# Fitting an antibody to a basic sheet surface

Arginine and lysine pose a double problem for a binder: their charged tips need polar partners, while their long stems favor nonpolar company. This site mixes them with valines and exposed strand backbone. It belongs to an actinomycete protein whose gene often clusters with those for signal peptidase or RNaseHII.

Target sequence: MSAEDLEKYETEMELQLYREYRDVVGLFSYVIETERRFYLANEYKIEVRNTADGEVFFELSLRDAWVWDMFRPARFVKNVRVVTFKDVNVEELTKAEL

Starting antibody Fv: VH: QVQLQESGPGLVKPSETLSLTCTVSGGSISSGFNDWGWIRQPPGKGLEWIGSIYSSGRTYYNPSLKSRVTISVDTSKNQFSLKMNSMTAADTAVYYCARELFSFGDSDETFDDDALDYWGQGTLVTVSS VL: QSALTQPPSVSGAPGQRVAISCTGSSAIFGGGMGIHWYQQLPRTAPKLLIYGNRNRPSGVPDRFSGSQSGTSASLVITGLQPEDEADYFCQSLYTGTVAEVFGTGTKVTVL

The predicted pose of the binder on its target:
Amino acid sequence: MSAEDLEKYETEMELQLYREYRDVVGLFSYVIETERRFYLANEYKIEVRNTADGEVFFELSLRDAWVWDMFRPARFVKNVRVVTFKDVNVEELTKAEL
Amino acid sequence: QVQLQESGPGLVKPSETLSLTCTVSGGSISSGFNDWGWIRQPPGKGLEWIGSIYSSGRTYYNPSLKSRVTISVDTSKNQFSLKMNSMTAADTAVYYCARELFSFGDSDETFDDDALDYWGQGTLVTVSS
Amino acid sequence: QSALTQPPSVSGAPGQRVAISCTGSSAIFGGGMGIHWYQQLPRTAPKLLIYGNRNRPSGVPDRFSGSQSGTSASLVITGLQPEDEADYFCQSLYTGTVAEVFGTGTKVTVL
Repeated sequence: MSAEDLEKYETEMELQLYREYRDVVGLFSYVIETERRFYLANEYKIEVRNTADGEVFFELSLRDAWVWDMFRPARFVKNVRVVTFKDVNVEELTKAEL
Repeated sequence: QVQLQESGPGLVKPSETLSLTCTVSGGSISSGFNDWGWIRQPPGKGLEWIGSIYSSGRTYYNPSLKSRVTISVDTSKNQFSLKMNSMTAADTAVYYCARELFSFGDSDETFDDDALDYWGQGTLVTVSS
Repeated sequence: QSALTQPPSVSGAPGQRVAISCTGSSAIFGGGMGIHWYQQLPRTAPKLLIYGNRNRPSGVPDRFSGSQSGTSASLVITGLQPEDEADYFCQSLYTGTVAEVFGTGTKVTVL
């Protein structure tokens, strides 16, 4: 597989991911961004923790979520737990009304 | 401390419907990031997961039982319930309710990894004529 | 048949080490999900013993330890005591379906 073939394949996967995102984003209340990736979720919780050496880190819990990952076969998930030493950003969305 | 207690009949006739209720005390069924599950154990045998419910009413069922199981939640009574249709002798078991706590795995990112941290005492259900 | 297989029984004298295996397919172990362990004393409900492969809840002695590698997980009891005589079950999920599955169970006998 050439480098051009691989790049085209990944571009098509990114388009598919964006189309899925566009189709589902209105179903969620929050966008949550970490250093690893972003998520859509309907519930979240952030807890502040310390290591034994006193360094601060965050435990993020998400429920009813969707994962921005073009290589993941199942992007809807019931639960996500993330541990990070970096900031977590949360933005509230206008959820689609029925 | 969260405590769970099963209630319901100990005897069910073949082909009838089992109906059990789990009452949660020492905590609210609608708070936190917990699921609520039903598990059974035939006498002298292993554990079988029946299904689980999230406080919003979303359910997940064992595929082998899904066609005859309904789990529901009543947040005003702090209870969740199990209905299982078409009972047979093979359904004779101790039935447990449990809290499913979303647990942290070995990774800095974990998906769908629940542990059963509180269990009821269990109730024996016998299916007999 | 359960997708998680355990030996039916293991035994040891007080003070000895016993190990309980829990083996399955990549449909369970390939998803990065934790293996949980439960202790069931005679005629009682199961109790969470180990979660997420190796974590002990508060009150569980450090002589209980867990590990996971490949398609196998292990519960180890060191310094075996008479009160450790019980049934032990592993548990996890099928990848992608969120269907929970328990191991076949292991009876530990203290000689």

All structures and binding effects here are computed predictions, with no experimental measurements behind them. Numbering is sequential along each chain. Antibody residues are labelled heavy or light, and all others are the target's.

## CDR-H3 and the target's strands

Step 1 mutates heavy Phe104 to Thr, removing a ring that lies against Arg81 and Val83. The variant scores above the start and becomes the running best. Threonine makes no lasting contact, so the ring seems dispensable, though contacts do not explain the gain.

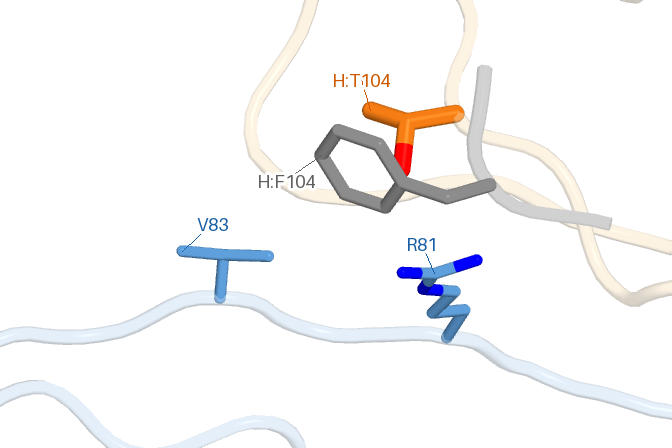
Heavy Phe104 to Thr beside Arg81 and Val83, with the old side chain gray, the new one orange and target residues blue. Here and below, any dashes link polar atoms that lie close in one sampled model; only those that persist from model to model count as bonds in the text.

Step 2 combines heavy Phe33 to Trp, heavy Asp108 to Tyr and heavy Phe111 to Ile. The first ring rests on Glu43, Tyr44, Ser61 and Arg63, the aspartate pairs backbones with Val83, and the second ring contacts Val67, Arg72, Val77 and Val80. The trio scores below the running best. Tyrosine keeps the pairing, but tryptophan moves to Arg81 and isoleucine misses Val67, so poorer packing may contribute.

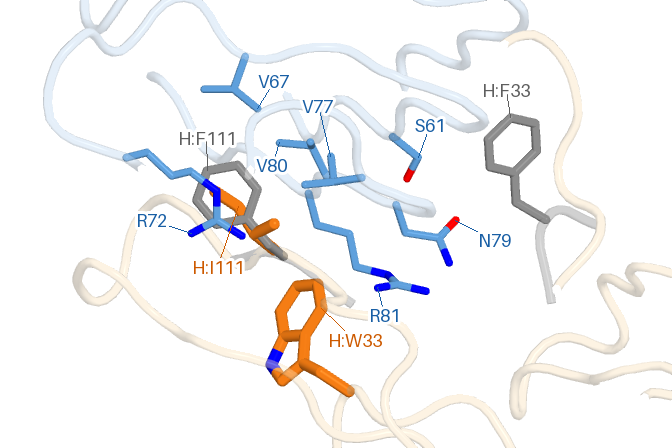
Heavy Phe111 to Ile and heavy Phe33 to Trp, with Val67, Arg72, Val77, Val80 and Arg81.

Step 3 isolates heavy Asp108 to Tyr, at the Val83 contact. It is predicted to destabilize the complex severely, and no reliable binding arrangement emerges. A bulky neutral ring may suit this basic neighborhood less than a small acid.

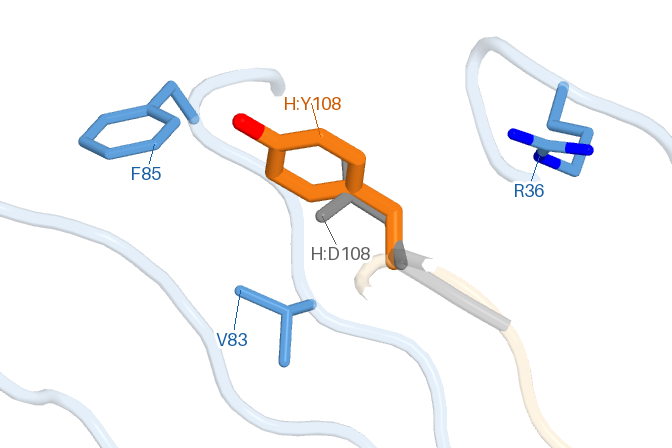
Heavy Asp108 to Tyr near Arg36, Val83 and Phe85.

Step 4 takes heavy Phe33 to Trp and heavy Asp108 to Tyr again, adding light Val98 to Leu, where valine leans on Lys78. This scores far below the running best, with its placement uncertain. The tyrosine could suffice to explain that.

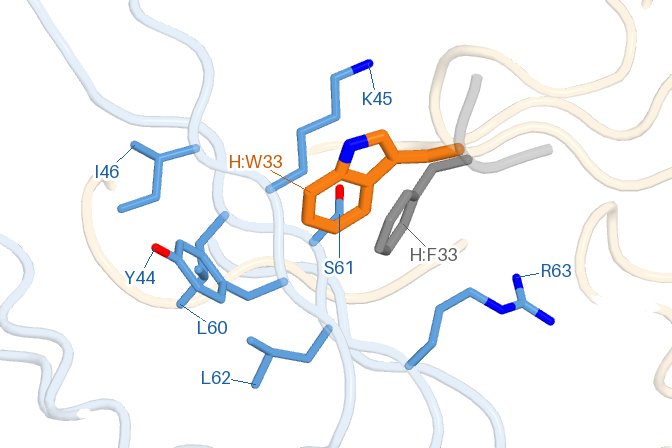
Heavy Phe33 to Trp overlaid on the earlier pose, near Tyr44, Lys45, Ser61 and Arg63.

Step 5 joins heavy Asp108 to Tyr with heavy Phe102 to Leu and light Val98 to Asp. The phenylalanine touches Ser61 and Asn79, and the valine Lys78. Strong destabilization is predicted, again without a trustworthy pose. The recurring tyrosine masks whatever the other mutations do.

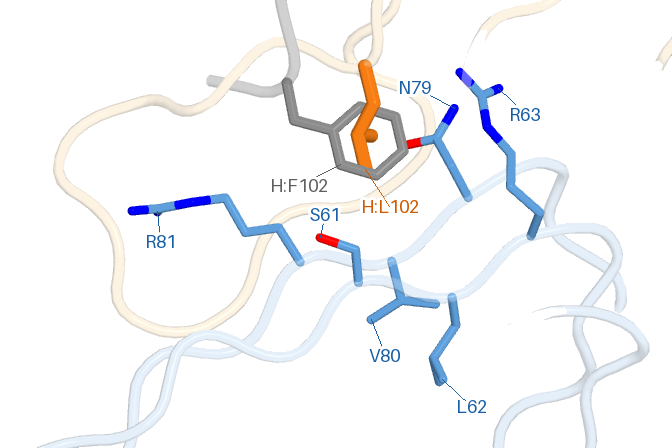
Heavy Phe102 to Leu near Ser61, Asn79 and Arg81.

## CDR-H1 and the acids of CDR-H3

Step 6 shortens three residues: heavy Phe33 to Ser, heavy Glu109 to Asp and heavy Asp112 to Ser. The ring covers the Tyr44–Arg63 patch, the glutamate reaches Arg36, Arg37 and Tyr39, and the aspartate hydrogen-bonds to the backbone of Lys78 and Asn79. The result scores far below the running best. Heavy Ser33 makes only a backbone bond to Asn79, the other two lose steady contact, and the Val83 pairing disappears. Reach probably matters even when charge is preserved.

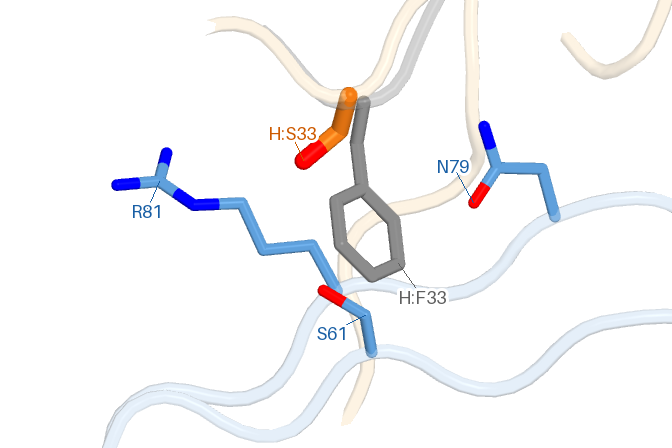
Heavy Phe33 to Ser near Ser61, Asn79 and Arg81, with the old binder overlaid on the new pose.

Step 7 tests heavy Phe33 to Trp alone, on that same patch. Destabilization is predicted. Yet tryptophan keeps the old contacts and adds Lys45 and Leu62, so broader contact does not guarantee a better score.

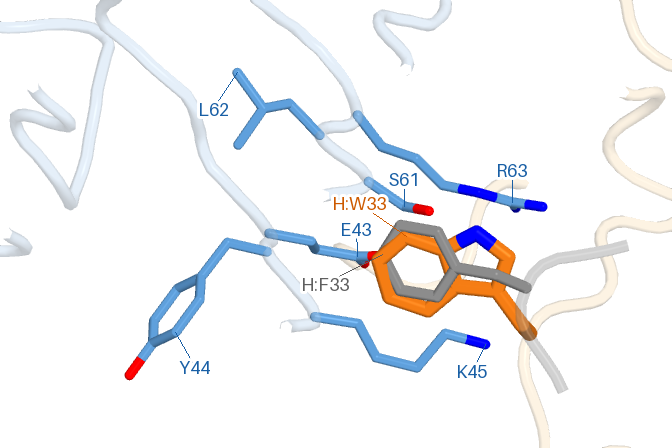
Heavy Phe33 to Trp against Glu43, Tyr44, Lys45, Ser61, Leu62 and Arg63.

Step 8 makes heavy Phe33 to Leu, heavy Glu100 to Gln and heavy Asp108 to Gly. The glutamate only grazes Lys78, while the others hold the patch and Val83. The design falls far below the running best in score. Leucine finds no steady partner and glycine loses the strand pairing, perhaps through added flexibility; glutamine still grazes Lys78.

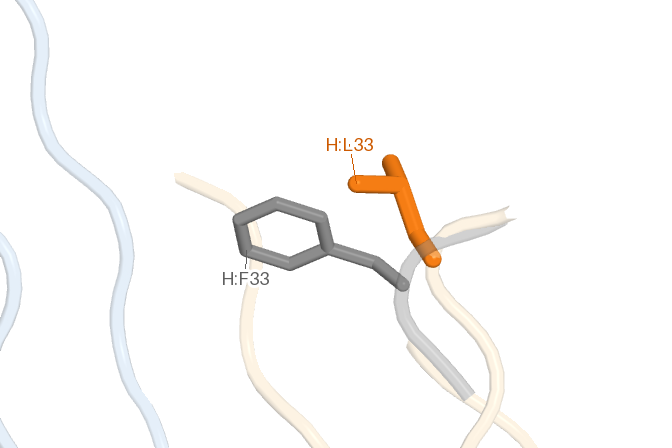
Heavy Phe33 to Leu, with the old binder overlaid on the new pose and no target residue close enough to draw.

Step 9 introduces heavy Glu100 to Leu, heavy Thr104 to Arg and heavy Asp112 to Phe. Of the old residues, only the aspartate grips the target, at Lys78 and Asn79. The mutations are predicted to destabilize the complex greatly, leaving no dependable pose. Removing two acids and adding a base plausibly disfavors this positive surface.

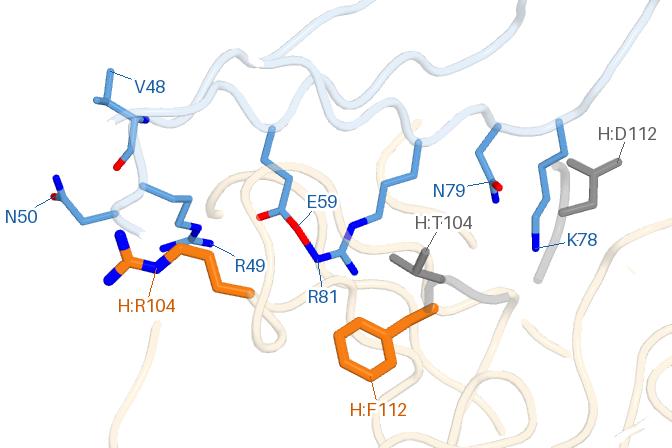
Heavy Asp112 to Phe and heavy Thr104 to Arg overlaid on the earlier pose, with Glu59, Lys78, Asn79 and Arg81.

Step 10 combines heavy Phe33 to Trp, on the patch, with heavy Asp114 to Leu and light Val98 to Leu. The aspartate forms a salt bridge with Lys78, which the valine also touches. Together they are predicted to stabilize the complex, and all three enter the running best. Tryptophan now meets Ser61, Arg63, Asn79 and Arg81, heavy Leu114 lies against Lys78, and light Leu98 reaches Asp64 and Phe76. Nonpolar packing may compensate for lost salt bridges to Lys78. Since tryptophan alone scored lower, its partners likely matter.

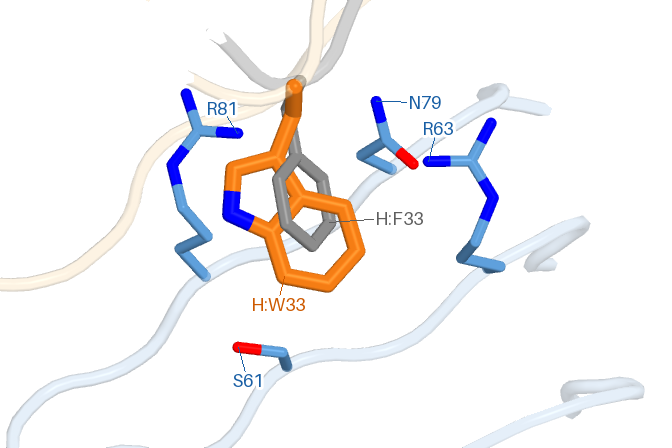
Heavy Phe33 to Trp near Ser61, Arg63, Asn79 and Arg81, with the old binder overlaid on the new pose.

## The light-chain loops and their heavy neighbors

Step 11 makes heavy Asp35 to Asn, heavy Arg58 to Asn and light Gly32 to Asn. The first two form salt bridges with Arg63 and Glu43 respectively, and the glycine bonds to the backbone of Arg75 and Phe76. This scores below the running best. The pose shifts and those interactions vanish, a loss that a new hydrogen bond from heavy Asn58 to Asp64 apparently cannot offset.

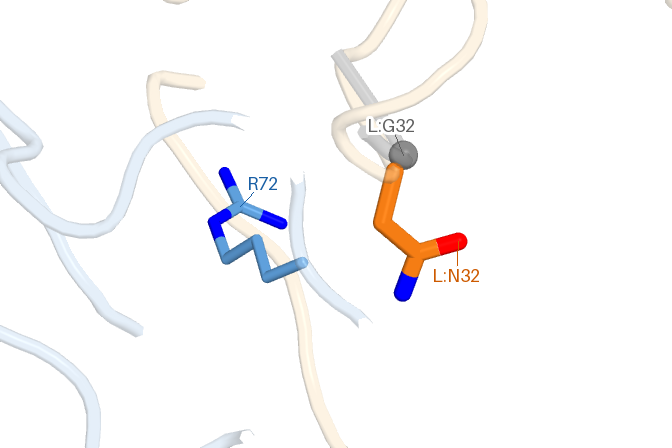
Light Gly32 to Asn near Arg72, with the old binder overlaid on the new pose.

Step 12 brings heavy Asp112 to Gln, light Gly96 to Met and light Leu98 to Lys. The aspartate binds Lys78, Asn79 and now Arg81, the glycine brushes Leu27, and the leucine contacts Asp64 and Phe76. The predicted destabilization is large, and the pose is unresolved. As in step 9, added positive charge and the loss of heavy Asp112 are both suspects.

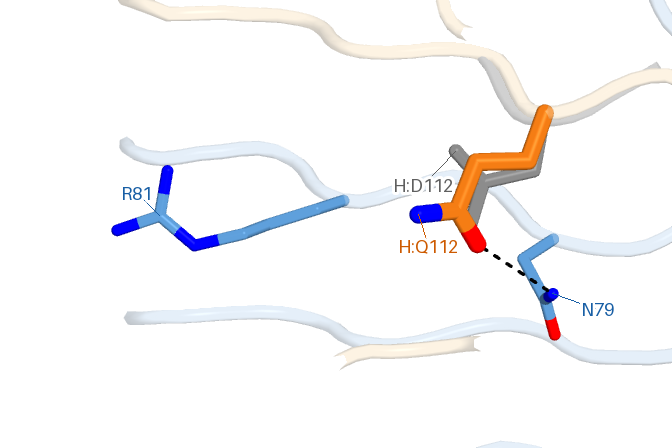
Heavy Asp112 to Gln beside Asn79 and Arg81.

Step 13 revisits heavy Asp108 to Tyr alone, where the backbone still pairs with Val83. It scores far below the running best. The pairing survives and tyrosine packs against Val83, but heavy Tyr54 and heavy Leu101 release Lys78. The cost may lie in charge or loop positioning.

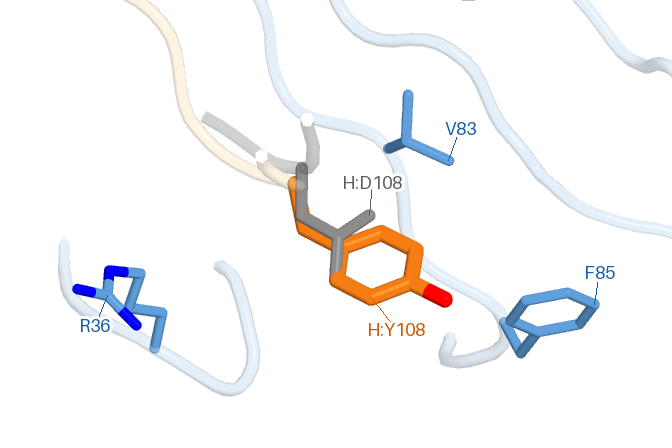
Heavy Asp108 to Tyr with Arg36, Val83 and Phe85.

Step 14 mutates light Gly30 to Leu, where glycine skims Glu20, Asp23 and Val24. A sharp destabilization is predicted. Leucine reaches Val24, but light Gly32 loses its backbone bond to Arg75 and contacts around Lys78 rearrange. The loop may need glycine's small size or flexibility.

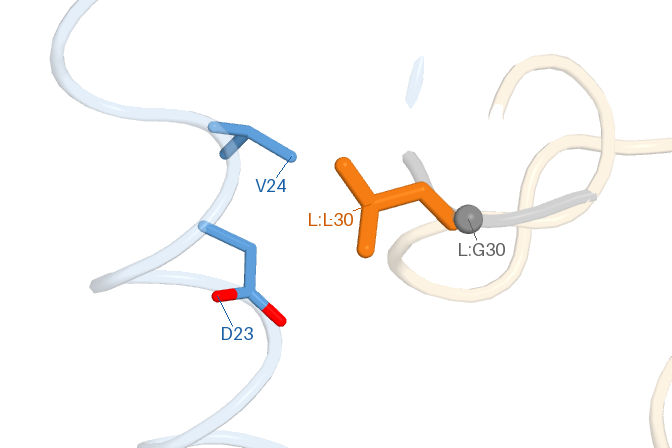
Light Gly30 to Leu near Asp23 and Val24.

## CDR-H2, CDR-L2 and CDR-H3

Step 15 combines heavy Tyr54 to Trp, heavy Leu101 to Ile and light Gly52 to Arg. Tyrosine lies on Arg63 and Lys78, hydrogen-bonding to the latter; leucine touches Lys78, and glycine grazes Pro73 and Ala74. The variant scores below the running best. In a shifted pose, tryptophan contacts Glu43 and Arg63 while the others make no steady contact, possibly leaving Lys78 less well covered.

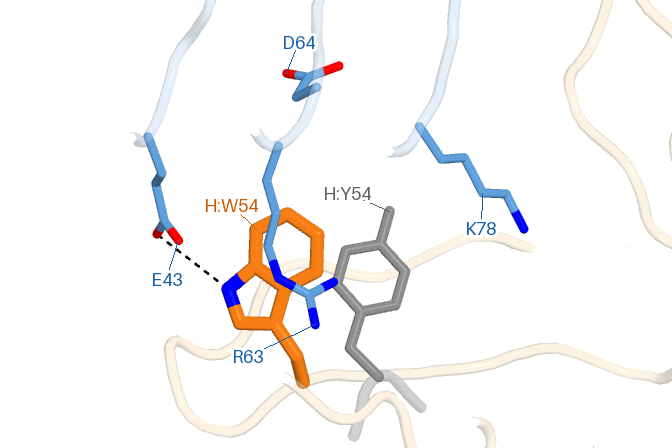
Heavy Tyr54 to Trp among Glu43, Arg63, Asp64 and Lys78.

Step 16 changes heavy Ser103 to Gln, where serine just reaches Arg81. This is predicted to destabilize the complex. Glutamine finds no lasting partner, heavy Thr110 stops packing on Arg81, and light Asn53 loses a bond to Pro73, suggesting an indirect effect.

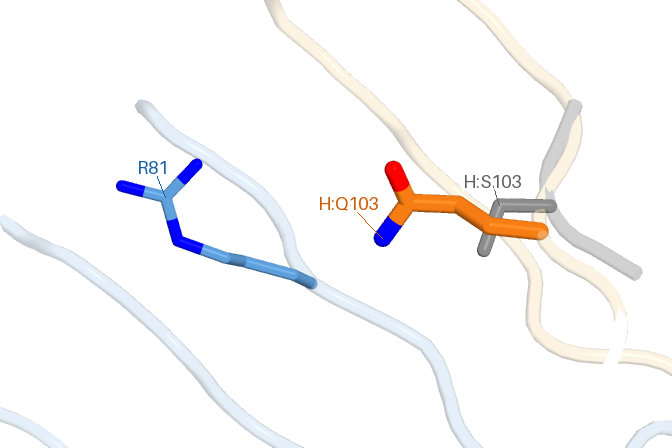
Heavy Ser103 to Gln near Arg81.

Step 17 makes heavy Tyr54 to Arg, heavy Glu109 to Thr and light Gly52 to Ser. The old residues meet Arg63 and Lys78, the Arg36–Tyr39 group, and Pro73 and Ala74, respectively. The variant scores about level with the running best, which stays. The pose shifts, threonine lacks the glutamate's salt bridges, and serine makes no steady contact. Arginine's hydrogen bonds to Lys78 and Asn79 may compensate, despite the like charge of nearby Arg63.

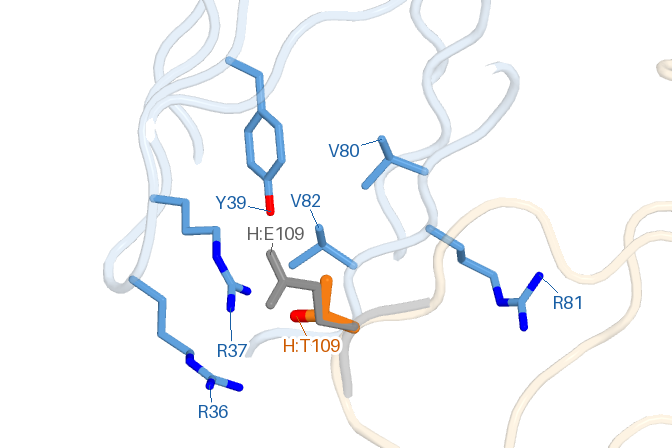
Heavy Glu109 to Thr near Arg36, Arg37, Tyr39 and Arg81.

Step 18 combines heavy Tyr54 to Phe, heavy Phe102 to Leu and heavy Phe111 to Ile. Tyrosine holds Arg63 and Lys78, heavy Phe102 now lacks steady contact, and heavy Phe111 sits among Val67, Arg72, Val77 and Val80. The set scores above the running best and replaces it. Heavy Phe54 keeps the packing without the hydrogen bond, isoleucine keeps its predecessor's partners, and leucine engages Asn79 and Arg81. Heavy Trp33 settles onto Tyr44, Lys45 and Leu62 as the pose shifts. Better overall fit is plausible, but no single mutation can be credited.

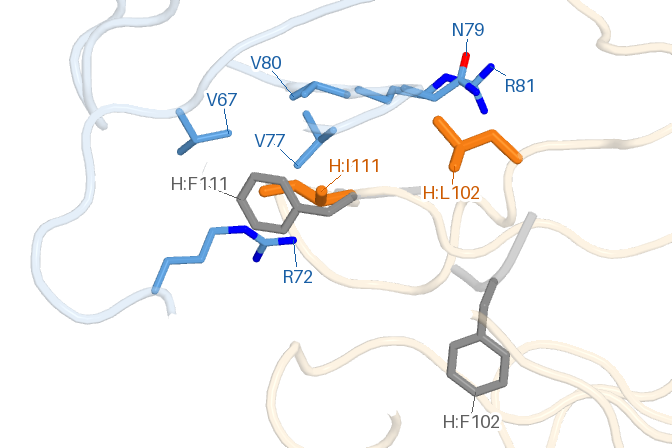
Heavy Phe111 to Ile and heavy Phe102 to Leu, with Val67, Arg72, Val77, Asn79, Val80 and Arg81.

## The whole interface

The overall best carries the mutations of steps 1, 10 and 18. It scores far above the start, with a confidently predicted interface.

Final sequence: VH: QVQLQESGPGLVKPSETLSLTCTVSGGSISSGWNDWGWIRQPPGKGLEWIGSIFSSGRTYYNPSLKSRVTISVDTSKNQFSLKMNSMTAADTAVYYCARELLSTGDSDETIDDLALDYWGQGTLVTVSS VL: QSALTQPPSVSGAPGQRVAISCTGSSAIFGGGMGIHWYQQLPRTAPKLLIYGNRNRPSGVPDRFSGSQSGTSASLVITGLQPEDEADYFCQSLYTGTLAEVFGTGTKVTVL

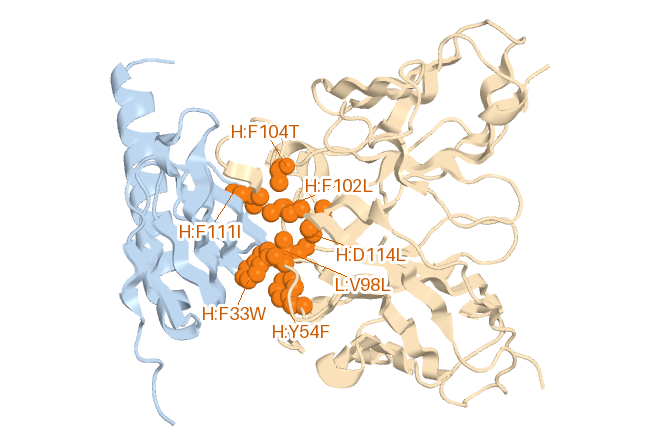
The final complex, with the target pale blue, the binder pale orange and mutated side chains as orange spheres.

The predictions favor a CDR-H3 whose backbone pairs with Val83, Arg81 and Asn79 through heavy positions 108, 110 and 112. They favor acids alongside: heavy Asp108 by Arg36, heavy Asp112 by Lys78 and Asn79, and heavy Asp35 by Arg63. Heavy Glu109 bridges Arg36 and Arg37, although one combination tolerates its replacement.

Nonpolar side chains supply the rest: aromatics at heavy 33 over the Tyr44–Arg63 patch and heavy 54 against Arg63 and Lys78, and a hydrophobe at heavy 111 among the valines. Leucines at heavy 102, heavy 114 and light 98 are favored in combination, and threonine is preferred over phenylalanine at heavy 104.

The predictions argue against tyrosine at heavy 108, leucine at light 30 and glutamine at heavy 103. Combinations that replace heavy Asp112 or shrink heavy 33 are also best avoided.